Designing an antibody Fv against a Paenibacillus ubiquitin-like domain

A tyrosine in a loop just beyond a helix is the one aromatic residue at this site, on a ubiquitin-like domain-containing protein from an unclassified Paenibacillus. All structures and effects on binding here come from computer prediction, not from experiments. Numbering runs sequentially along each chain, and residues without a VH or VL label are the target's.

Target: MQSAIITFIINSGQTETVQDLEISLGITLKQLLVLLQTAYLLPEQHQFKCEFSATGEEWNSLEDGEMLSNVIFGDGSLIRIILI

Starting design: VH: DVQLQESGPSLVKPSQTLSLTCSVTGDVDENLIISWIRKFPGNRLEYMGYVHLNLLIFYNPSLKSRISITRDTSKNQYYLDLNSVTTEDTATYYCANLPLDYWGQGTLVTVSA VL: DIVLTQSPATLSVTPGNSVSLSCRASQSVDNNLHWYQQKSHESPRLLIKYATELVSGIPSRFSGSGSGTDFTLSINSVETEDFGMYFCQQSKEPLKTFGGGTKLEIK

A model of the two together, with the target as the first chain:
Amino acid sequence: MQSAIITFIINSGQTETVQDLEISLGITLKQLLVLLQTAYLLPEQHQFKCEFSATGEEWNSLEDGEMLSNVIFGDGSLIRIILI
Amino acid sequence: DVQLQESGPSLVKPSQTLSLTCSVTGDVDENLIISWIRKFPGNRLEYMGYVHLNLLIFYNPSLKSRISITRDTSKNQYYLDLNSVTTEDTATYYCANLPLDYWGQGTLVTVSA
Amino acid sequence: DIVLTQSPATLSVTPGNSVSLSCRASQSVDNNLHWYQQKSHESPRLLIKYATELVSGIPSRFSGSGSGTDFTLSINSVETEDFGMYFCQQSKEPLKTFGGGTKLEIK
């Protein structure tokens, strides 16, 4: 099972946290969000806007059904999660 | 309720790998997240990291090049490997769930030549 | 890292009296602050979660207050089994950090 170290930028409008996590790429974004909620890194019962970037300069939408391995190919990619 | 118990060597030589096992019994939830925490001489506690289903792993940045936390679901066992230890790694090592409400009894590991 | 500073380092009290233990965070942790007791030769025990929520099975003489950066653990009418170390811990970030502890000892 392939994994990568991904930088997560979690923005609640009031605060922003930035943390590196090692994540299996064989999961969907929806599965990832549940993992983050179970680990107390995201609140339950919230809507999220998610984006990914290879470098932090250009951002693309990331949808619930997207398999992470389709958009992330190694360490250093970023995922930005905005609570809405 | 769950019960956690650490096991492994009490003495490790410098430059070797410290390897510990956390055994989990009781009402084990499939979503159980196991953390490792250590307590240095002098009562300072340090959070080392956690593993969830081998899918989501966090490591304390101060340890990230030396640490591995893994899970064997067939045995309800969780493993801590800390490479290239020095005497500064001497501590009591605990496993605990996330959100840190169930803790093992702790195991003292001494790093000495 | 979020640094938690606990004060005092040692607190001497006669059983029956009340005490307050302080924890200050280097930045806001909202209500993500938890309190633990650790007696000699035991593992930590969670007392208060989310600053104010008493954990099931913990005596009601324990209470927590505060938010943001300033937090207090109060013990009303200290009993002999209460002596030991008390730690605060923040969970705002994946990197959990602990305060340096307050030793509660008999006067």

At the start, VH Leu98 and VH Pro99 rest against that tyrosine, Tyr40. CDR-H2 follows a target strand, with backbone hydrogen bonds from VH Leu55 to Ser24 and from VH Ile57 to Glu22, and also reaches the helix bearing Leu35, Thr38 and Ala39. VL Pro94 meets Gln19 and Leu41.

What does VH L55I/Y59R do in the first trial? It leaves predicted binding about the same, and the starting design stays. VH Ile55 keeps the leucine's backbone bond and its contacts with Ser24, Ile27 and Leu35. VH Arg59 forms a salt bridge with Glu22, which the tyrosine only grazed, yet the pair brings no net gain.

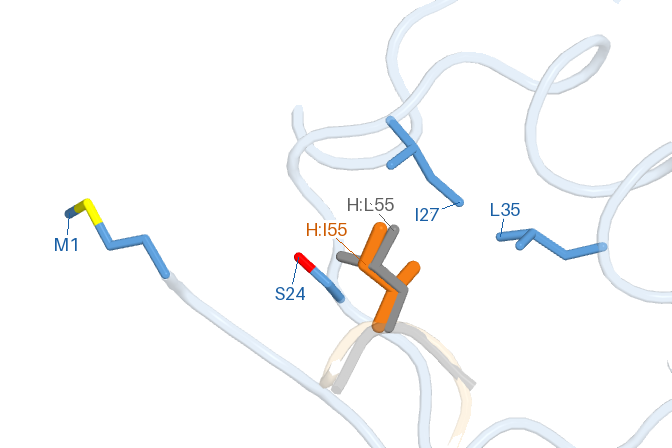
VH L55I beside Ser24, Ile27 and Leu35, with the old side chain gray, the new one orange and target residues blue. Dashes in these pictures mark polar contacts in a single prediction; the description keeps to bonds found in a majority of the models.

How does VH P99N with VL P94V fare? The pair is predicted to improve binding and is kept. VH Asn99 still lies against Tyr40, while VL Val94 retains Gln19 and Leu41 and adds a backbone hydrogen bond to Gln19. Unlike proline, valine has a backbone NH to donate, which may help, though neither replacement is tested alone. Elsewhere, VH Tyr50 loses Ala39 and VH Leu56 loses Ile23.

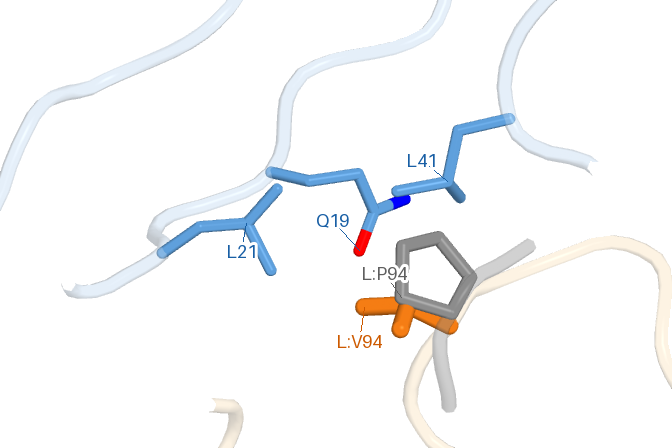
VL P94V with Gln19, Leu21 and Leu41.

What follows from VH L98Y with VL L95V? This design is far inferior by the score and is dropped. No reliable bound structure emerges. VH Leu98 sits against Ala39 and Tyr40, whereas VL Leu95 has no steady target contact, so crowding by the tyrosine is a plausible but unproven cause.

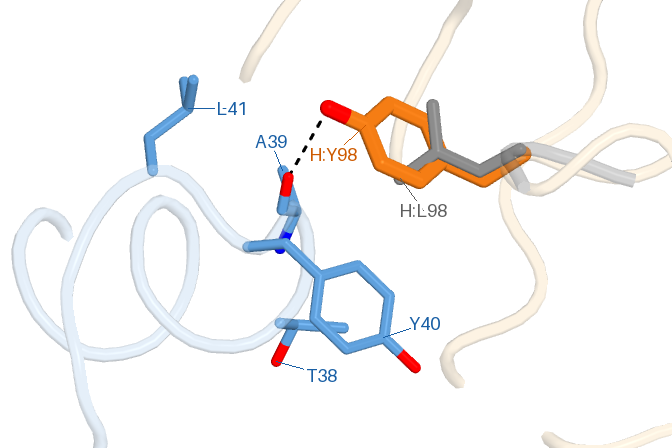
VH L98Y with Thr38, Ala39, Tyr40 and Leu41.

Does VL S91D matter? It is predicted to boost binding and joins the best design so far. Neither serine nor aspartate at this CDR-L3 position touches the target consistently, so contacts do not explain the gain.

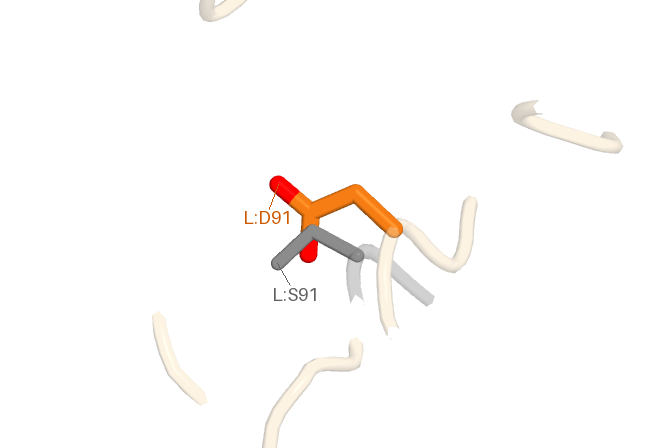
VL S91D, with no target residue near enough to draw.

What about VH N31S/L55F? Predicted binding is greatly impaired, and both replacements are discarded. The complex has no trustworthy arrangement. VH Asn31 only brushes Thr38, while VH Leu55 lies against Ile27 and Leu35, where a rigid ring may fit less well.

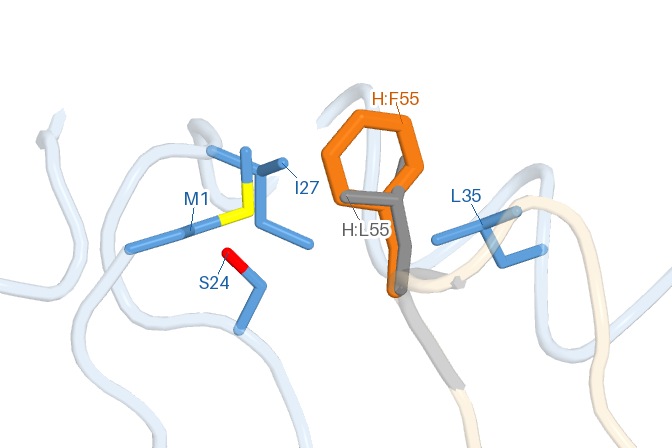
VH L55F with Ser24, Ile27 and Leu35.

How does VH Y59P/L98W compare? It is predicted to diminish binding sharply and is set aside, with no dependable model of the complex. Proline could distort CDR-H2 near its pairing with the target strand, and tryptophan adds much bulk beside Ala39 and Tyr40. Either could be responsible.

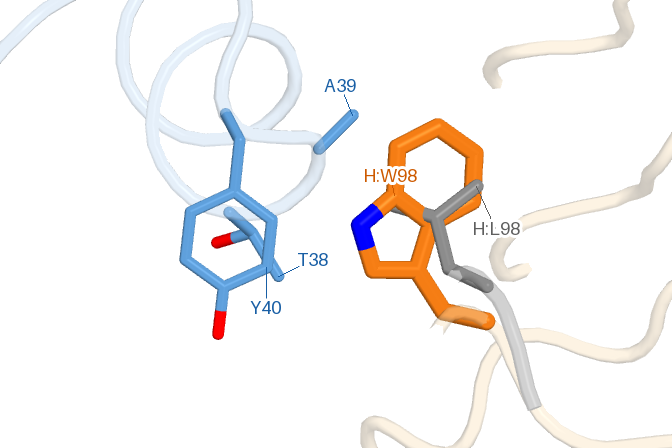
VH L98W with Thr38, Ala39 and Tyr40.

What is the effect of VH H52L? The variant is superior by the score and becomes the best design so far. Leucine touches the same helix residues as histidine, Leu35 and Thr38. A fully nonpolar side chain probably suits Leu35 and the threonine's methyl group better than a polar ring does.

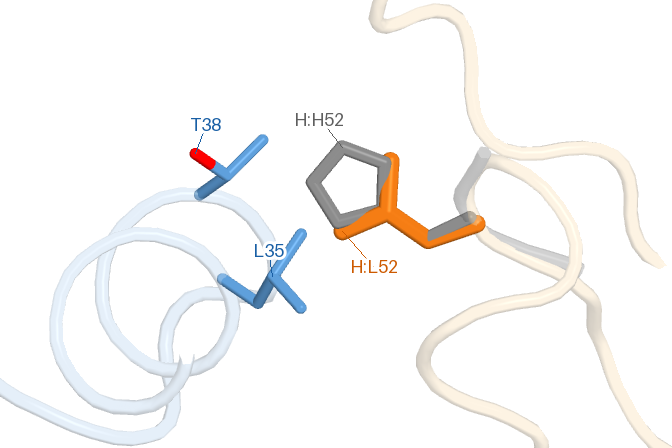
VH H52L with Leu35 and Thr38.

Where does VH Y59H/N99K lead? It is predicted to improve binding, and both replacements carry forward. VH His59, like the tyrosine, scarcely reaches Glu22. VH Asn99 has only a marginal contact with Tyr40 by this stage, and VH Lys99 lies firmly against it. Lysine's long chain may cover the ring better, but the credit cannot be divided.

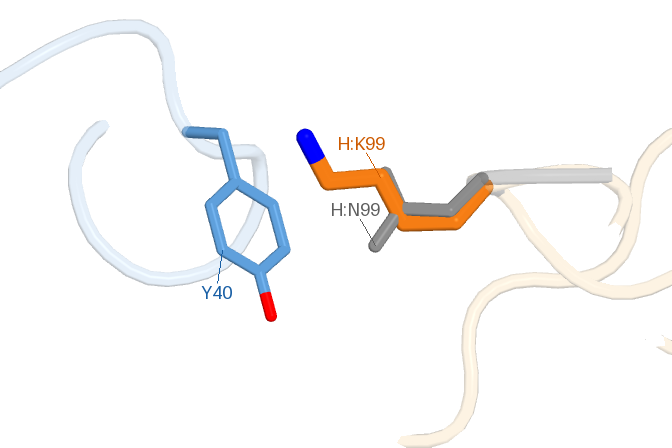
VH N99K with Tyr40.

What happens with VH L55Y? This replacement is predicted to impair binding and is not kept. Tyrosine preserves the backbone bond to Ser24 and the contacts with Ile27 and Leu35, so no lost contact accounts for the decline. Taken with the isoleucine and phenylalanine trials, it suggests that this spot prefers an aliphatic side chain to a ring.

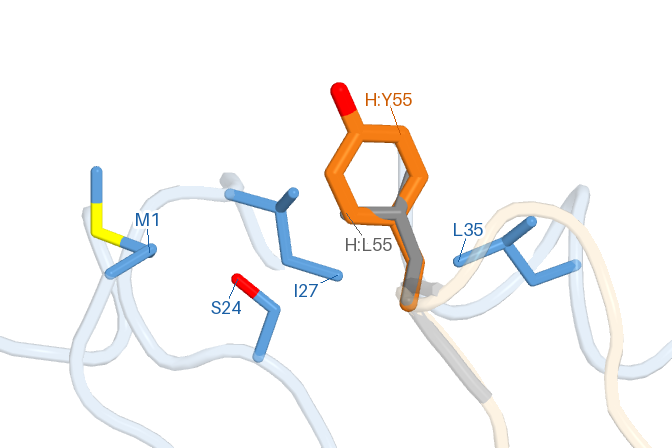
VH L55Y with Ser24, Ile27 and Leu35.

How does VH L52K/H59Y turn out? It is much inferior by the score and is abandoned. The binder has no convincing placement on the target. VH Tyr59 was tolerated in earlier designs, so suspicion falls on the lysine, which would bring a charge to the largely nonpolar surface of Leu35 and Thr38.

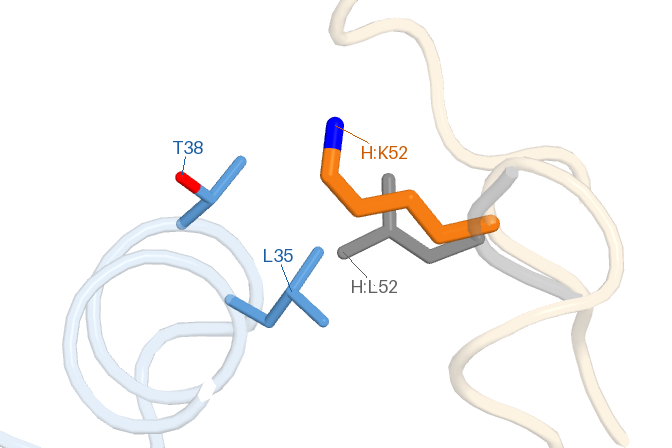
VH L52K with Leu35 and Thr38.

What does VH L52R/L98F bring? Predicted binding is severely diminished, so the best design so far stands. The bound arrangement is too uncertain to yield contacts. Two leucines facing the helix are gone, one for a charge and one for a ring, and their effects cannot be separated.

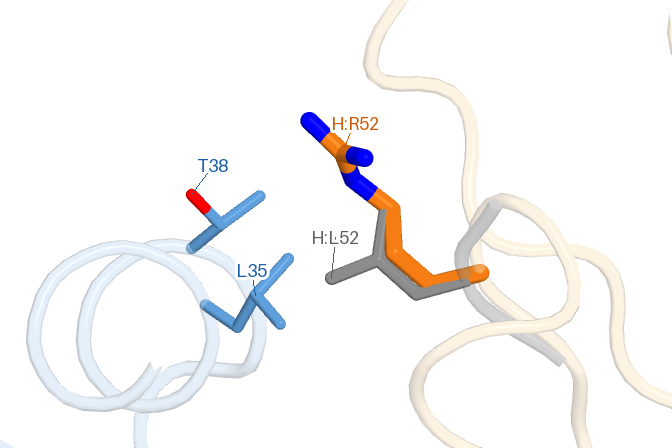
VH L52R, overlaid on the earlier design's pose, with Leu35 and Thr38.

And VH L52V/L98Y? This pair is predicted to impair binding heavily and is rejected. The shorter VH Val52 keeps Leu35 but no longer reaches Thr38. VH Tyr98 stays against Tyr40 and hydrogen-bonds to the backbone of Ala39, but both it and VH Ile33 lose their packing on that alanine. The new bond apparently cannot make up for poorer coverage of the helix.

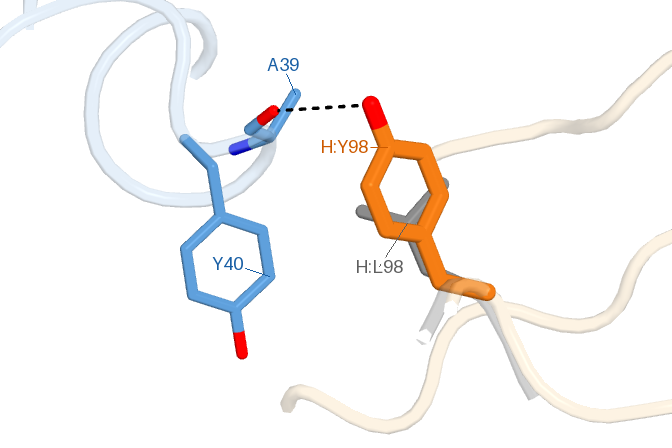
VH L98Y with Ala39 and Tyr40.

What difference does VH K99V make? The two designs are about level by the score, and lysine stays. Valine also rests on Tyr40, which suggests that contact with the ring matters more here than a positive charge.

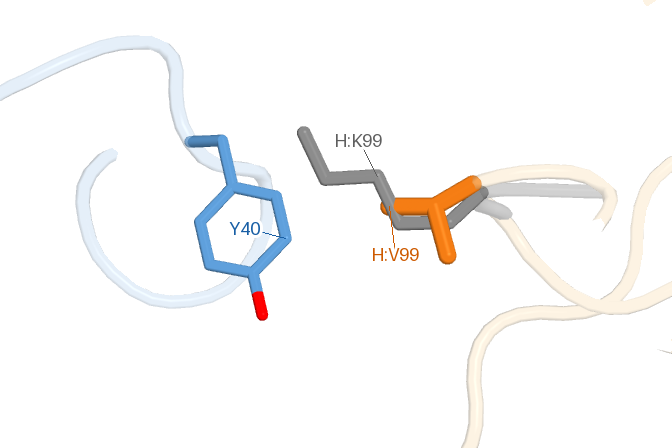
VH K99V with Tyr40.

How does VH L52H with VL D30S perform? It is predicted to diminish binding and is not adopted. VH His52 still touches Leu35 and Thr38, and VL position 30 makes no steady target contact with either side chain. The result mirrors the earlier gain from VH H52L, making the histidine the likelier cause.

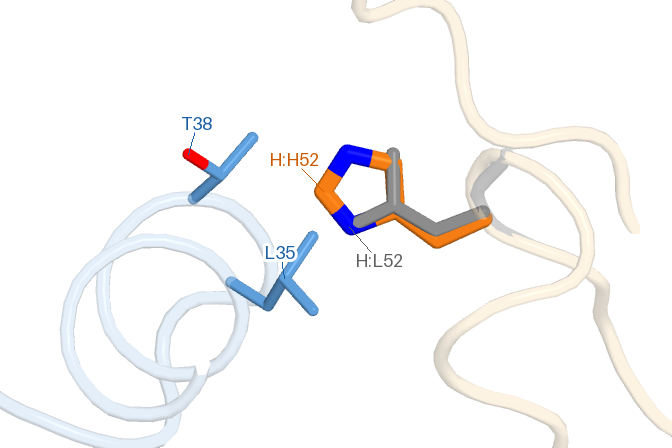
VH L52H with Leu35 and Thr38.

What comes of VH L55Y/F58M? The design is far inferior by the score and goes no further. VH Tyr55 keeps the leucine's contacts and adds Met1, but VH Met58 hardly touches Leu21, which the phenylalanine covered, and VH Leu56 loses Leu21 too. Since VH L55Y alone costs less, uncovering Leu21 probably adds to the penalty.

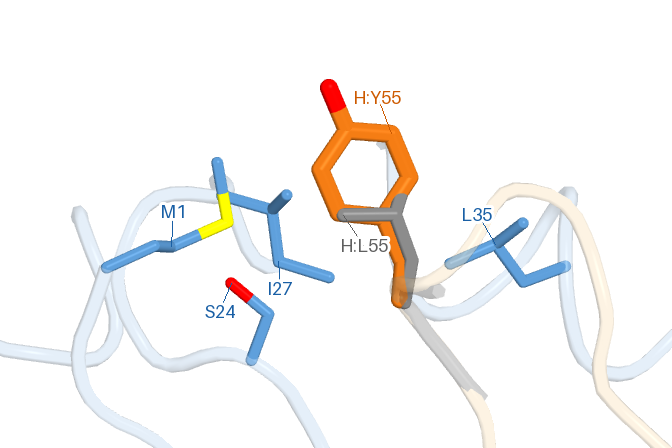
VH L55Y with Met1, Ser24, Ile27 and Leu35.

What results from VH L98W with VL V94N? The combination is predicted to impair binding and is left behind. VH Trp98 retains Ala39 and Tyr40. VL Val94 by now touches only Gln19, while VL Asn94 hydrogen-bonds to it and reaches Leu41 as well. VH Asn31 gains Thr38 and VH Tyr50 gains Ala39, but VH Ile33 loses Thr38. The contacts offer no clear explanation, though the tryptophan may shift the fit against the helix.

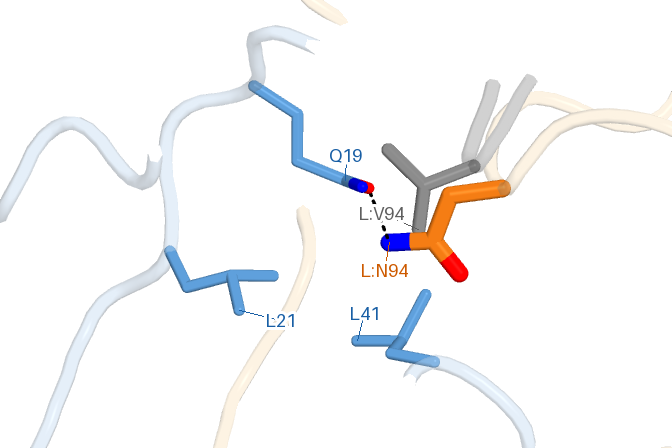
VL V94N with Gln19, Leu21 and Leu41.

The best design overall carries VH H52L/Y59H/P99K and VL S91D/P94V. It is far superior to the start by the score, and its interface is predicted with confidence.

Final design: VH: DVQLQESGPSLVKPSQTLSLTCSVTGDVDENLIISWIRKFPGNRLEYMGYVLLNLLIFHNPSLKSRISITRDTSKNQYYLDLNSVTTEDTATYYCANLKLDYWGQGTLVTVSA VL: DIVLTQSPATLSVTPGNSVSLSCRASQSVDNNLHWYQQKSHESPRLLIKYATELVSGIPSRFSGSGSGTDFTLSINSVETEDFGMYFCQQDKEVLKTFGGGTKLEIK

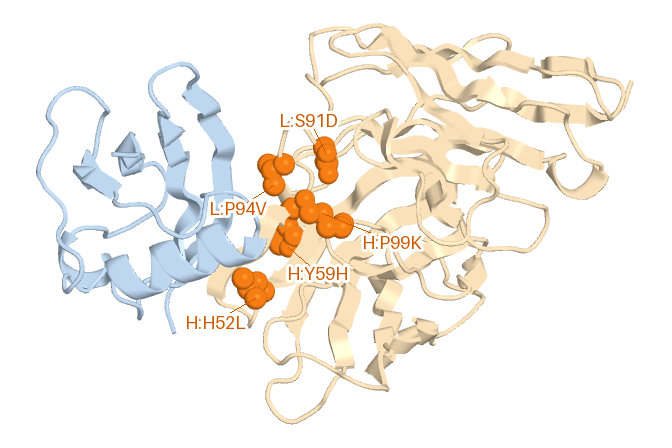
The whole final complex, with the target pale blue, the binder pale orange and side chains that differ from the start as orange spheres.

For this target, the predictions favor backbone pairing along the strand and moderately sized nonpolar side chains over the helix. VH Leu55 and VH Ile57 supply the hydrogen bonds to Ser24 and Glu22, while VH Leu56 and VH Phe58 cover Leu21. VH Ile33, VH Leu52 and VH Leu98 span the surface from Leu35 to Tyr40. Leucine is the favored choice at VH 52, and an aliphatic residue at VH 55. VH 99 can meet Tyr40 with either lysine or valine. Valine at VL 94 sits against Gln19, and aspartate at VL 91 is favored without any steady contact.

The predictions disfavor rings at VH 55 and histidine at VH 52. Charged or shorter side chains at VH 52, aromatics at VH 98 and methionine at VH 58 also look best avoided, although each appears only alongside another replacement. An added salt bridge or hydrogen bond is not, by itself, a sign of better predicted binding.